# Shaping a minibinder for synaptotagmin-11

Target, a C2 domain of human synaptotagmin-11: SRGELQVSLSYQPVAQRMTVVVLKARHLPKMDITGLSGNPYVKVNVYYGRKRIAKKKTHVKKCTLNPIFNESFIYDIPTDLLPDISIEFLVIDFDRTTKNEVVGRLILGAHSVTASGAEHWREVCESPRKPVAKWH

Starting binder: MSEEDKKLMKQFLDLYFKYVKDKKDLEELLEIIENEPKLSRIAKFIFKMLASSLFEWRAKGAKITPEQYLSDNDEDDDKNVFYDQ

Here is the predicted structure of the unmutated complex.
Amino acid sequence: SRGELQVSLSYQPVAQRMTVVVLKARHLPKMDITGLSGNPYVKVNVYYGRKRIAKKKTHVKKCTLNPIFNESFIYDIPTDLLPDISIEFLVIDFDRTTKNEVVGRLILGAHSVTASGAEHWREVCESPRKPVAKWH
Amino acid sequence: MSEEDKKLMKQFLDLYFKYVKDKKDLEELLEIIENEPKLSRIAKFIFKMLASSLFEWRAKGAKITPEQYLSDNDEDDDKNVFYDQ
């Protein structure tokens, strides 16, 4: 089990603006044998087709497996291009001395590998101006 | 993207590196991209997204070049970590 991540998306068609909020995560796994709390952050990648066109990060939340982020990311995306957009969230355990480790991954988009990711995206695109928040 | 789009992308990224210091500079760059008749509509979208995304990263204190930011090499990316203030 990799824990859960809560994100909220809202699309404003007049402004052609997508607001993505990384809200919080819970039940993140411990990534080492000592059992110490992780230091999670979330990378947010936006793709047009297969091309990454934006990458952003939350701040690191120290010493927690249930981080609260509440960080917003704004993207100006023409409405007709939404079917070709994917947004990837990578939950990462930061380590100052060794490589960071990806503990979870979520993709939202019409072509997401998961049904829940595709459905969340569909609901966002079909419910303009309404924030749609879901745990994944 | 066409080959002409790729050449113009490099020119706009070079402009970004030289001139964009604050939000007003970014807004001017975005307007230049939007009004460039040699760029396809898709290229305009992609360039504006990349420029805006890089600006936010640098505003949060990342010391990274546009080339490093646009690279798929995650090692440099993974070490630009933003702690709570």

All structures here, and the binding outcomes drawn from them, are computed rather than measured.

## The target's lysine-rich strands

The binder's Asp77 forms salt bridges with target Lys43 and Lys55. Does Asp77 to Gln gain affinity?

No, predicted affinity is about the same, and the starting binder remains the working design. Gln77 hydrogen-bonds to Lys55, while binder Asp74 gains a salt bridge to that lysine, perhaps compensating.

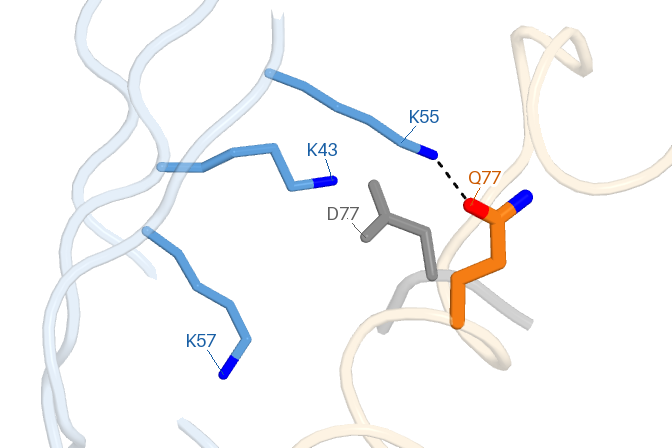
Asp77 to Gln, with the old side chain gray, the new one orange, and target Lys43, Lys55 and Lys57 blue. Only one of the repeated predictions is pictured each time, with dashes for its possible hydrogen bonds; the description keeps to bonds found in a majority of the models.

Binder Glu56 lies against target Lys56 and pairs with its charge. Would you expect Glu56 to Tyr to loosen the hold?

No, the modelled hold hardly changes, and the mutation is not kept. Tyr56 still rests on Lys56 and hydrogen-bonds to the target's Lys57 backbone, which may offset the lost salt bridge.

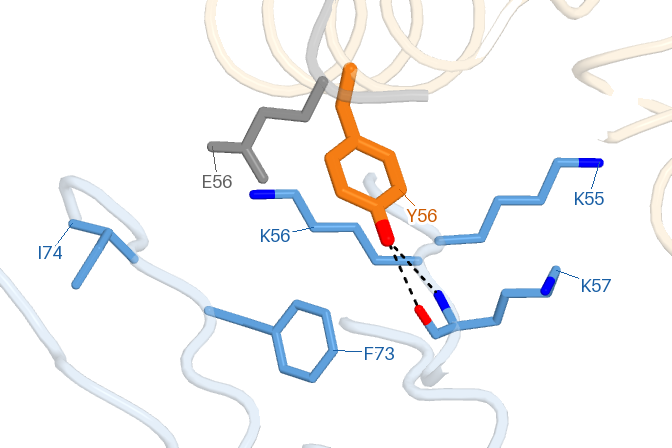
Glu56 to Tyr beside target Lys56 and Lys57.

## The hydrophobic patch and the binder's tail

Binder Phe45 nestles among target Tyr48, Ile53, Ile77, Pro78, Leu81 and Ile85. Does binding get worse or better with Phe45 to Val?

Worse, by prediction. Val45 reaches only Pro78 and Leu81, so it seems too small to cover this nonpolar patch.

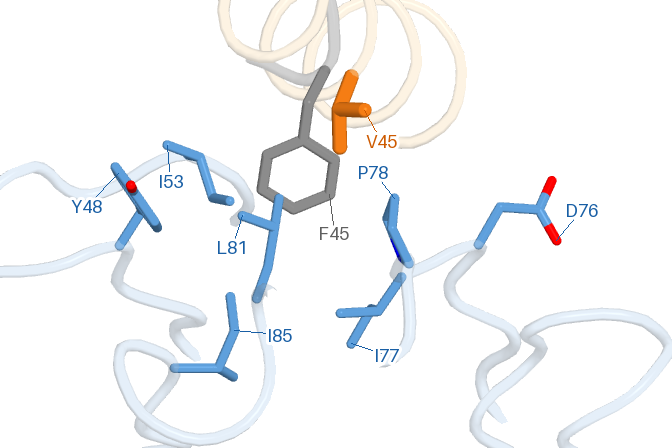
Phe45 to Val among target Tyr48, Ile53, Pro78 and Leu81.

While Phe45 covers that patch, binder Tyr69 leans on target Lys55 and forms a backbone hydrogen bond with it. How does Phe45 to Glu plus Tyr69 to Val compare with the working design?

It is predicted to fall far behind, and no reliable bound arrangement emerges. Burying a charge among nonpolar residues is a plausible cause, although Val69 may contribute.

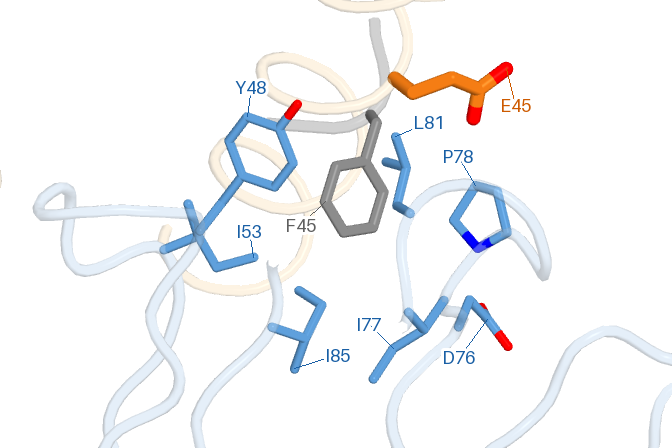
Phe45 to Glu with target Tyr48, Ile53, Ile77 and Leu81.

In the binder, Glu56 pairs with target Lys56, Ser71's backbone bonds to target Arg52, Phe82 has no stable partner, and Asp84 grazes target His59 and Val60. Do Glu56 to Arg, Ser71 to Glu, Phe82 to Tyr and Asp84 to Glu together raise affinity?

No, predicted affinity falls. Tyr82 meets target Lys57 and His59, Glu84 pairs with target Lys61, and both bond to Val60's backbone. However, Arg56 puts a positive charge beside Lys56 and Glu71 loses Arg52, which may outweigh those gains.

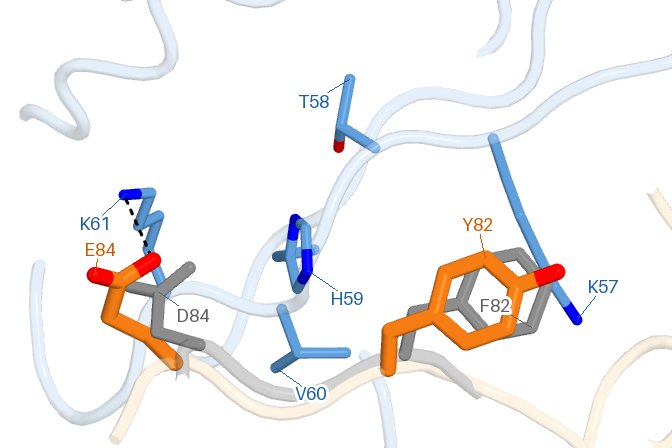
Asp84 to Glu and Phe82 to Tyr near target His59, Val60 and Lys61.

Binder Arg41 and Asp78 form salt bridges with target Asp80 and Lys43, respectively. Would you expect Arg41 to His and Asp78 to Ile, with Phe45 to Asp in the patch and Phe82 to Ala in the tail, to loosen the hold?

Yes, the predicted hold is far looser, and the binder cannot be placed with confidence. A charge at position 45 is again suspect, but the mutant also removes charged partners for the target.

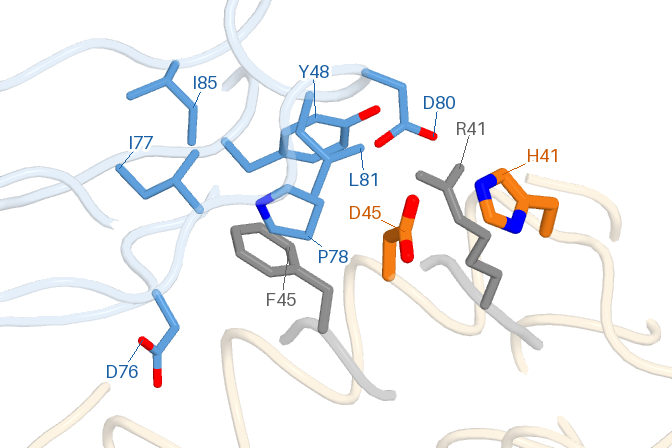
Phe45 to Asp and Arg41 to His with target Tyr48, Asp80 and Leu81.

## Along the strand from Lys51 to Lys57

Binder Trp57 rests against target Lys55 and Lys57 and hydrogen-bonds to the Lys55 backbone. Is binding worse or better with Trp57 to Asn?

Most likely neither, the prediction says, so Trp57 stays. Asn57 preserves the hydrogen bond without the packing, suggesting that tryptophan's bulk is dispensable.

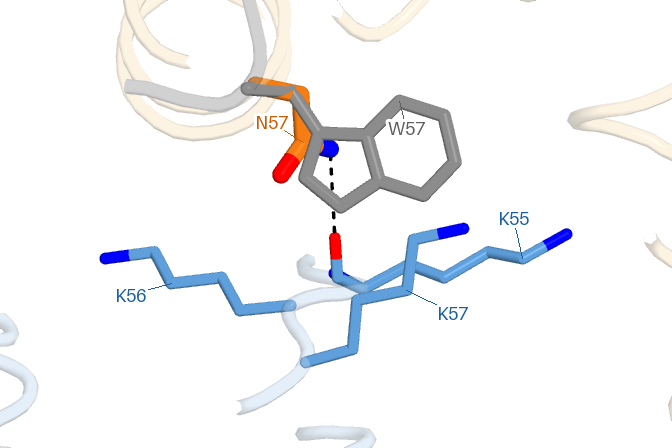
Trp57 to Asn beside target Lys55, Lys56 and Lys57.

At the same site, how does Trp57 to Phe compare with the working design?

It is predicted to do better and becomes the working design. Phe57 gives up the hydrogen bond but contacts target Lys55, Lys56 and Lys57. Lysine has a long hydrocarbon stem beneath its charge, and the smaller ring may fit these stems better. Binder Asp74, Asp78 and Val81 also gain contacts.

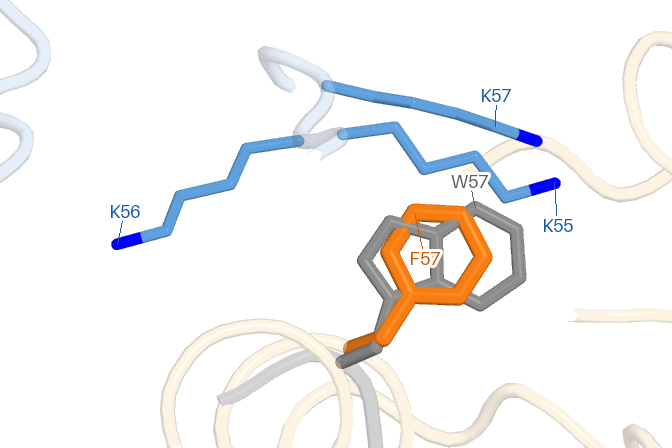
Trp57 to Phe beside target Lys55, Lys56 and Lys57.

Binder Ser71, in a loop, bonds through its backbone to target Arg52. Does Ser71 to Trp improve affinity?

No, it lowers computed affinity. Trp71 loses that bond and only brushes target Lys51, while binder Asp74 and Asp77 lose salt bridges. The large ring may displace the loop.

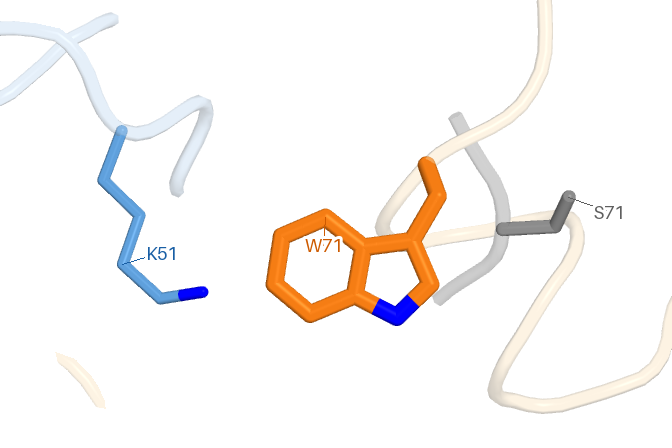
Ser71 to Trp near target Lys51.

Met9 and Phe17, in the binder's first helix, make no lasting target contact. Would you expect Met9 to Asn with Phe17 to Met to loosen the hold?

No, the modelled hold tightens, and both mutations are carried forward. Asn9 hydrogen-bonds to target Lys51, which binder Asp5 and Leu8 now also touch. Recruiting this helix may explain the gain, although Met17, still without a partner, could help indirectly.

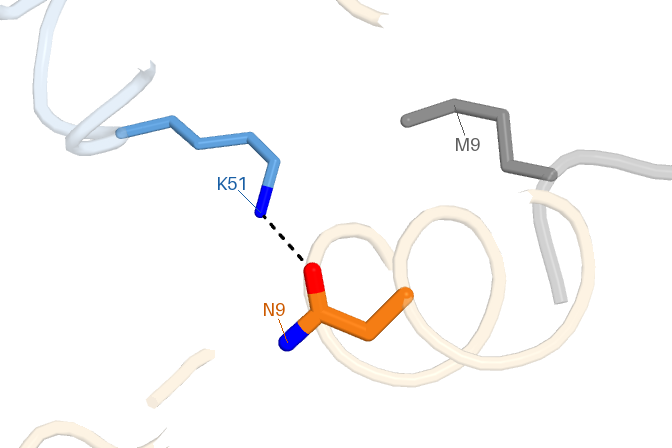
Met9 to Asn near target Lys51, with the old binder laid onto the new pose.

## Contacts across the target's strands and loops

Binder Asn9, Tyr69 and Ser71 engage target Lys51, Lys55 and Arg52, respectively. Binder Lys79 lies on target Phe94 and hydrogen-bonds to Asp95, Thr98 and Asn100 in the same target loop. Is binding worse or better with Asn9 to Asp, Tyr69 to Leu, Ser71 to Asp and Lys79 to Leu?

Far worse, by prediction. Asp9 forms a salt bridge with Lys51, Leu69 still touches Lys55, and Asp71 keeps its backbone bond, but Leu79 lets go of the loop. Losing that polar anchor probably matters, though its effect is not isolated.

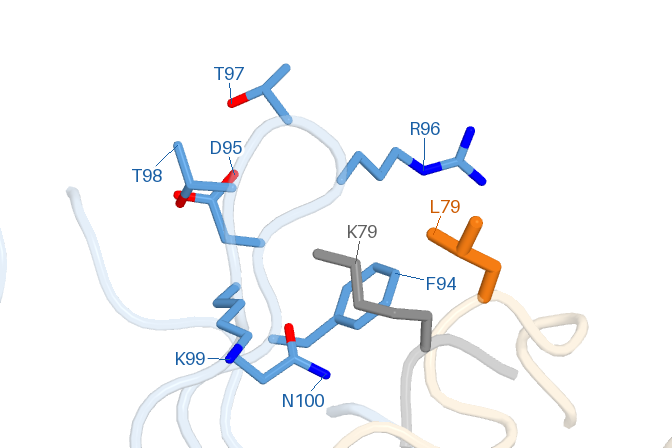
Lys79 to Leu with target Phe94, Asp95, Thr98 and Asn100.

Binder Leu50 meets target Ile53 through packing and a backbone hydrogen bond, while Tyr69 sits on target Lys55. How does Leu50 to Gln with Tyr69 to Phe measure up?

It roughly matches the working design in the predictions and is set aside. Both new residues keep their packing partners, which may explain the tolerance, although the bond to Ile53 and the first helix's contacts with target Lys51 disappear.

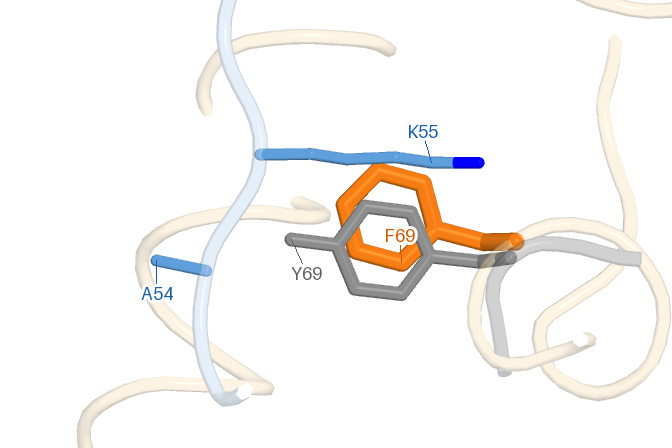
Tyr69 to Phe beside target Ala54 and Lys55.

Binder Lys60 only skims target Lys57 and Phe73. Does Lys60 to Ala, together with Tyr69 to Leu over target Lys55, gain affinity?

No, predicted affinity drops sharply. Ala60 has no stable contact, Leu69 touches Lys55 and bonds through its backbone to target Arg52, and the first helix releases target Lys51. Both Leu69 mutants fare badly, hinting that a ring matters here, but each carries other mutations.

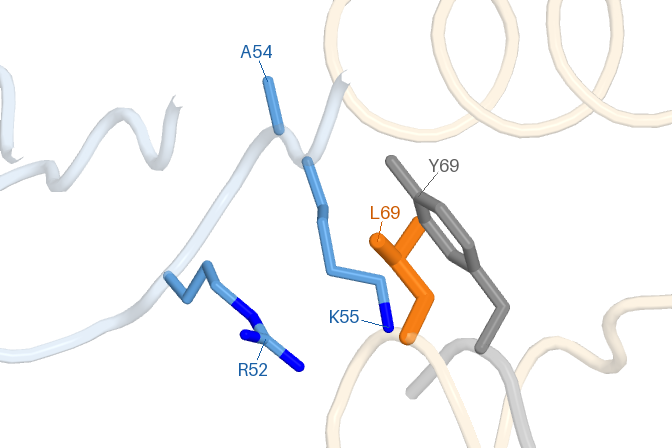
Tyr69 to Leu with target Arg52, Ala54 and Lys55.

Binder Glu75 grazes target Lys99, while binder Asp77 now forms salt bridges with target Lys55 and Lys57. Would you expect Glu75 to Tyr with Asp77 to Tyr to loosen the hold?

Yes, it loosens in the model. Tyr75 finds no partner, Tyr77 scarcely reaches Lys57, and neighboring backbone bonds vanish. Since Gln77 is tolerated in the starting binder, added bulk or the removal of both acids may be responsible.

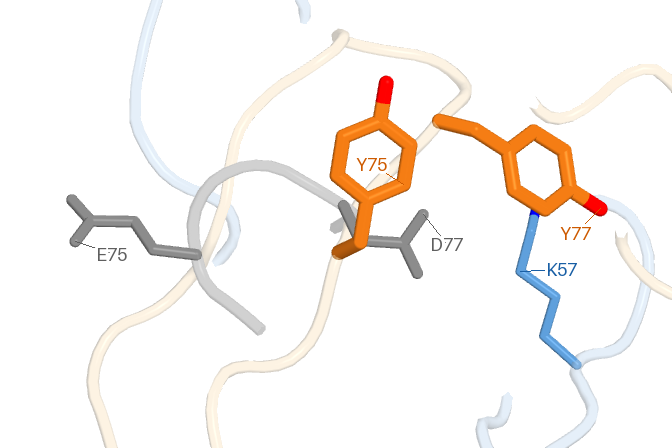
Asp77 to Tyr and Glu75 to Tyr with target Lys57, the old binder laid onto the new pose.

Binder Phe57 covers target Lys55 through Lys57, and binder Val81 tucks against target Tyr41, Val60 and Phe94. Does binding worsen or improve with Phe57 to Leu and Val81 to Glu?

It is predicted to worsen greatly. Leu57 retains only Lys57, and Glu81 loses its hold on the nonpolar cluster, probably a poor home for a charge. Either mutation could contribute.

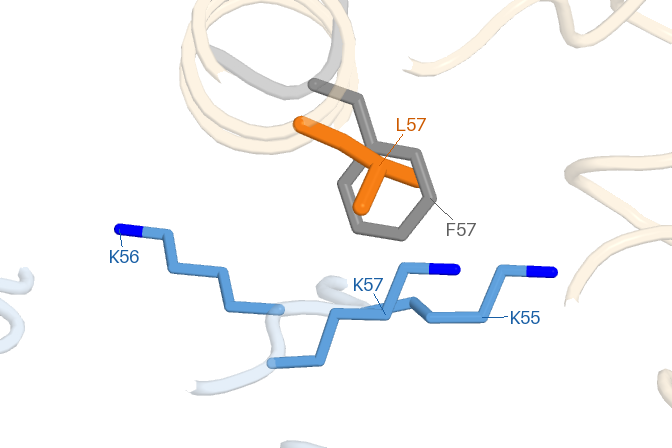
Phe57 to Leu beside target Lys55, Lys56 and Lys57.

Binder Lys21, Asp25 and Leu29 lack stable target contacts, whereas Tyr69 rests on target Lys55 and bonds to its backbone. How do Lys21 to Phe, Asp25 to Glu, Leu29 to Val and Tyr69 to Phe together compare with the working design?

They are predicted to outperform it, and all are kept. Phe69 lies against Lys55 with a backbone hydrogen bond, and binder Lys60 bonds to the target's Lys57 backbone. The other mutated residues remain unengaged, and Phe69 brings no gain when paired with Gln50, so the contacts do not clearly explain the improvement.

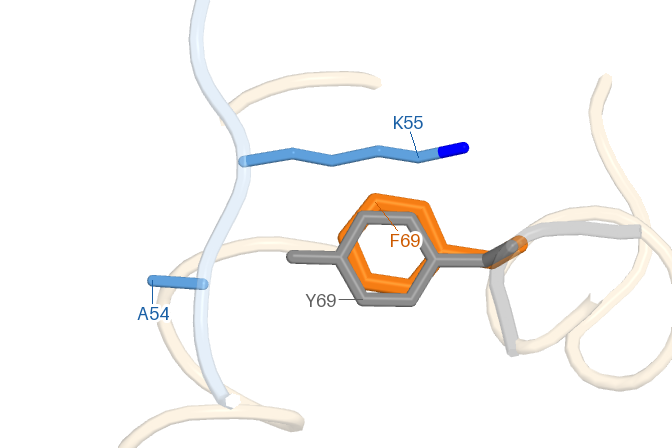
Tyr69 to Phe with target Ala54 and Lys55.

## What the target wants

The best design carries Met9 to Asn, Phe17 to Met, Lys21 to Phe, Asp25 to Glu, Leu29 to Val, Trp57 to Phe and Tyr69 to Phe. It is predicted to bind far better than the start, with a confidently modelled interface.

Its sequence: MSEEDKKLNKQFLDLYMKYVFDKKELEEVLEIIENEPKLSRIAKFIFKMLASSLFEFRAKGAKITPEQFLSDNDEDDDKNVFYDQ

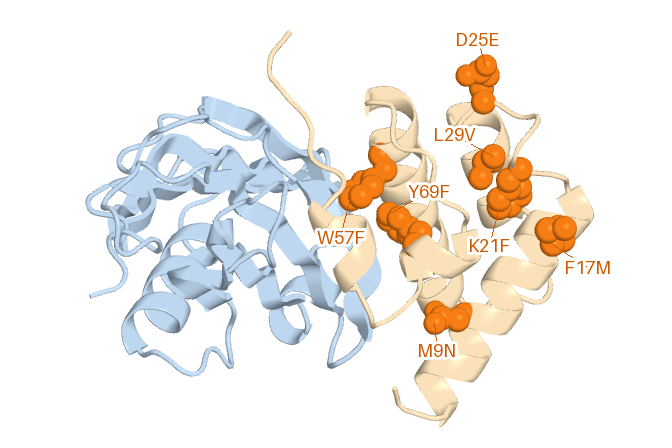
The final complex, with the target pale blue, the binder pale orange and side chains that differ from the start as orange spheres.

The predictions favor a large nonpolar side chain at binder position 45, flanked by Ile42 and Met49, over the target's hydrophobic patch. Along the lysine stems they favor Phe57 and, less certainly, an aromatic ring at 69. Binder acids at 74, 77 and 78 complement the target's positive charges, although the salt bridges at 56 and 77 are individually replaceable in the starting binder.

Around this core, the favored binder keeps Ser71 in its loop, polar Asn9 at target Lys51, Lys79 bonded to the target loop around Asp95, and nonpolar Val81 against target Tyr41, Val60 and Phe94. The predictions argue against valine at 45 and tryptophan at 71. From combined mutations only, they also caution against acids at 45 or 81, leucine at 69 or 79, a positive charge at 56, and paired tyrosines at 75 and 77.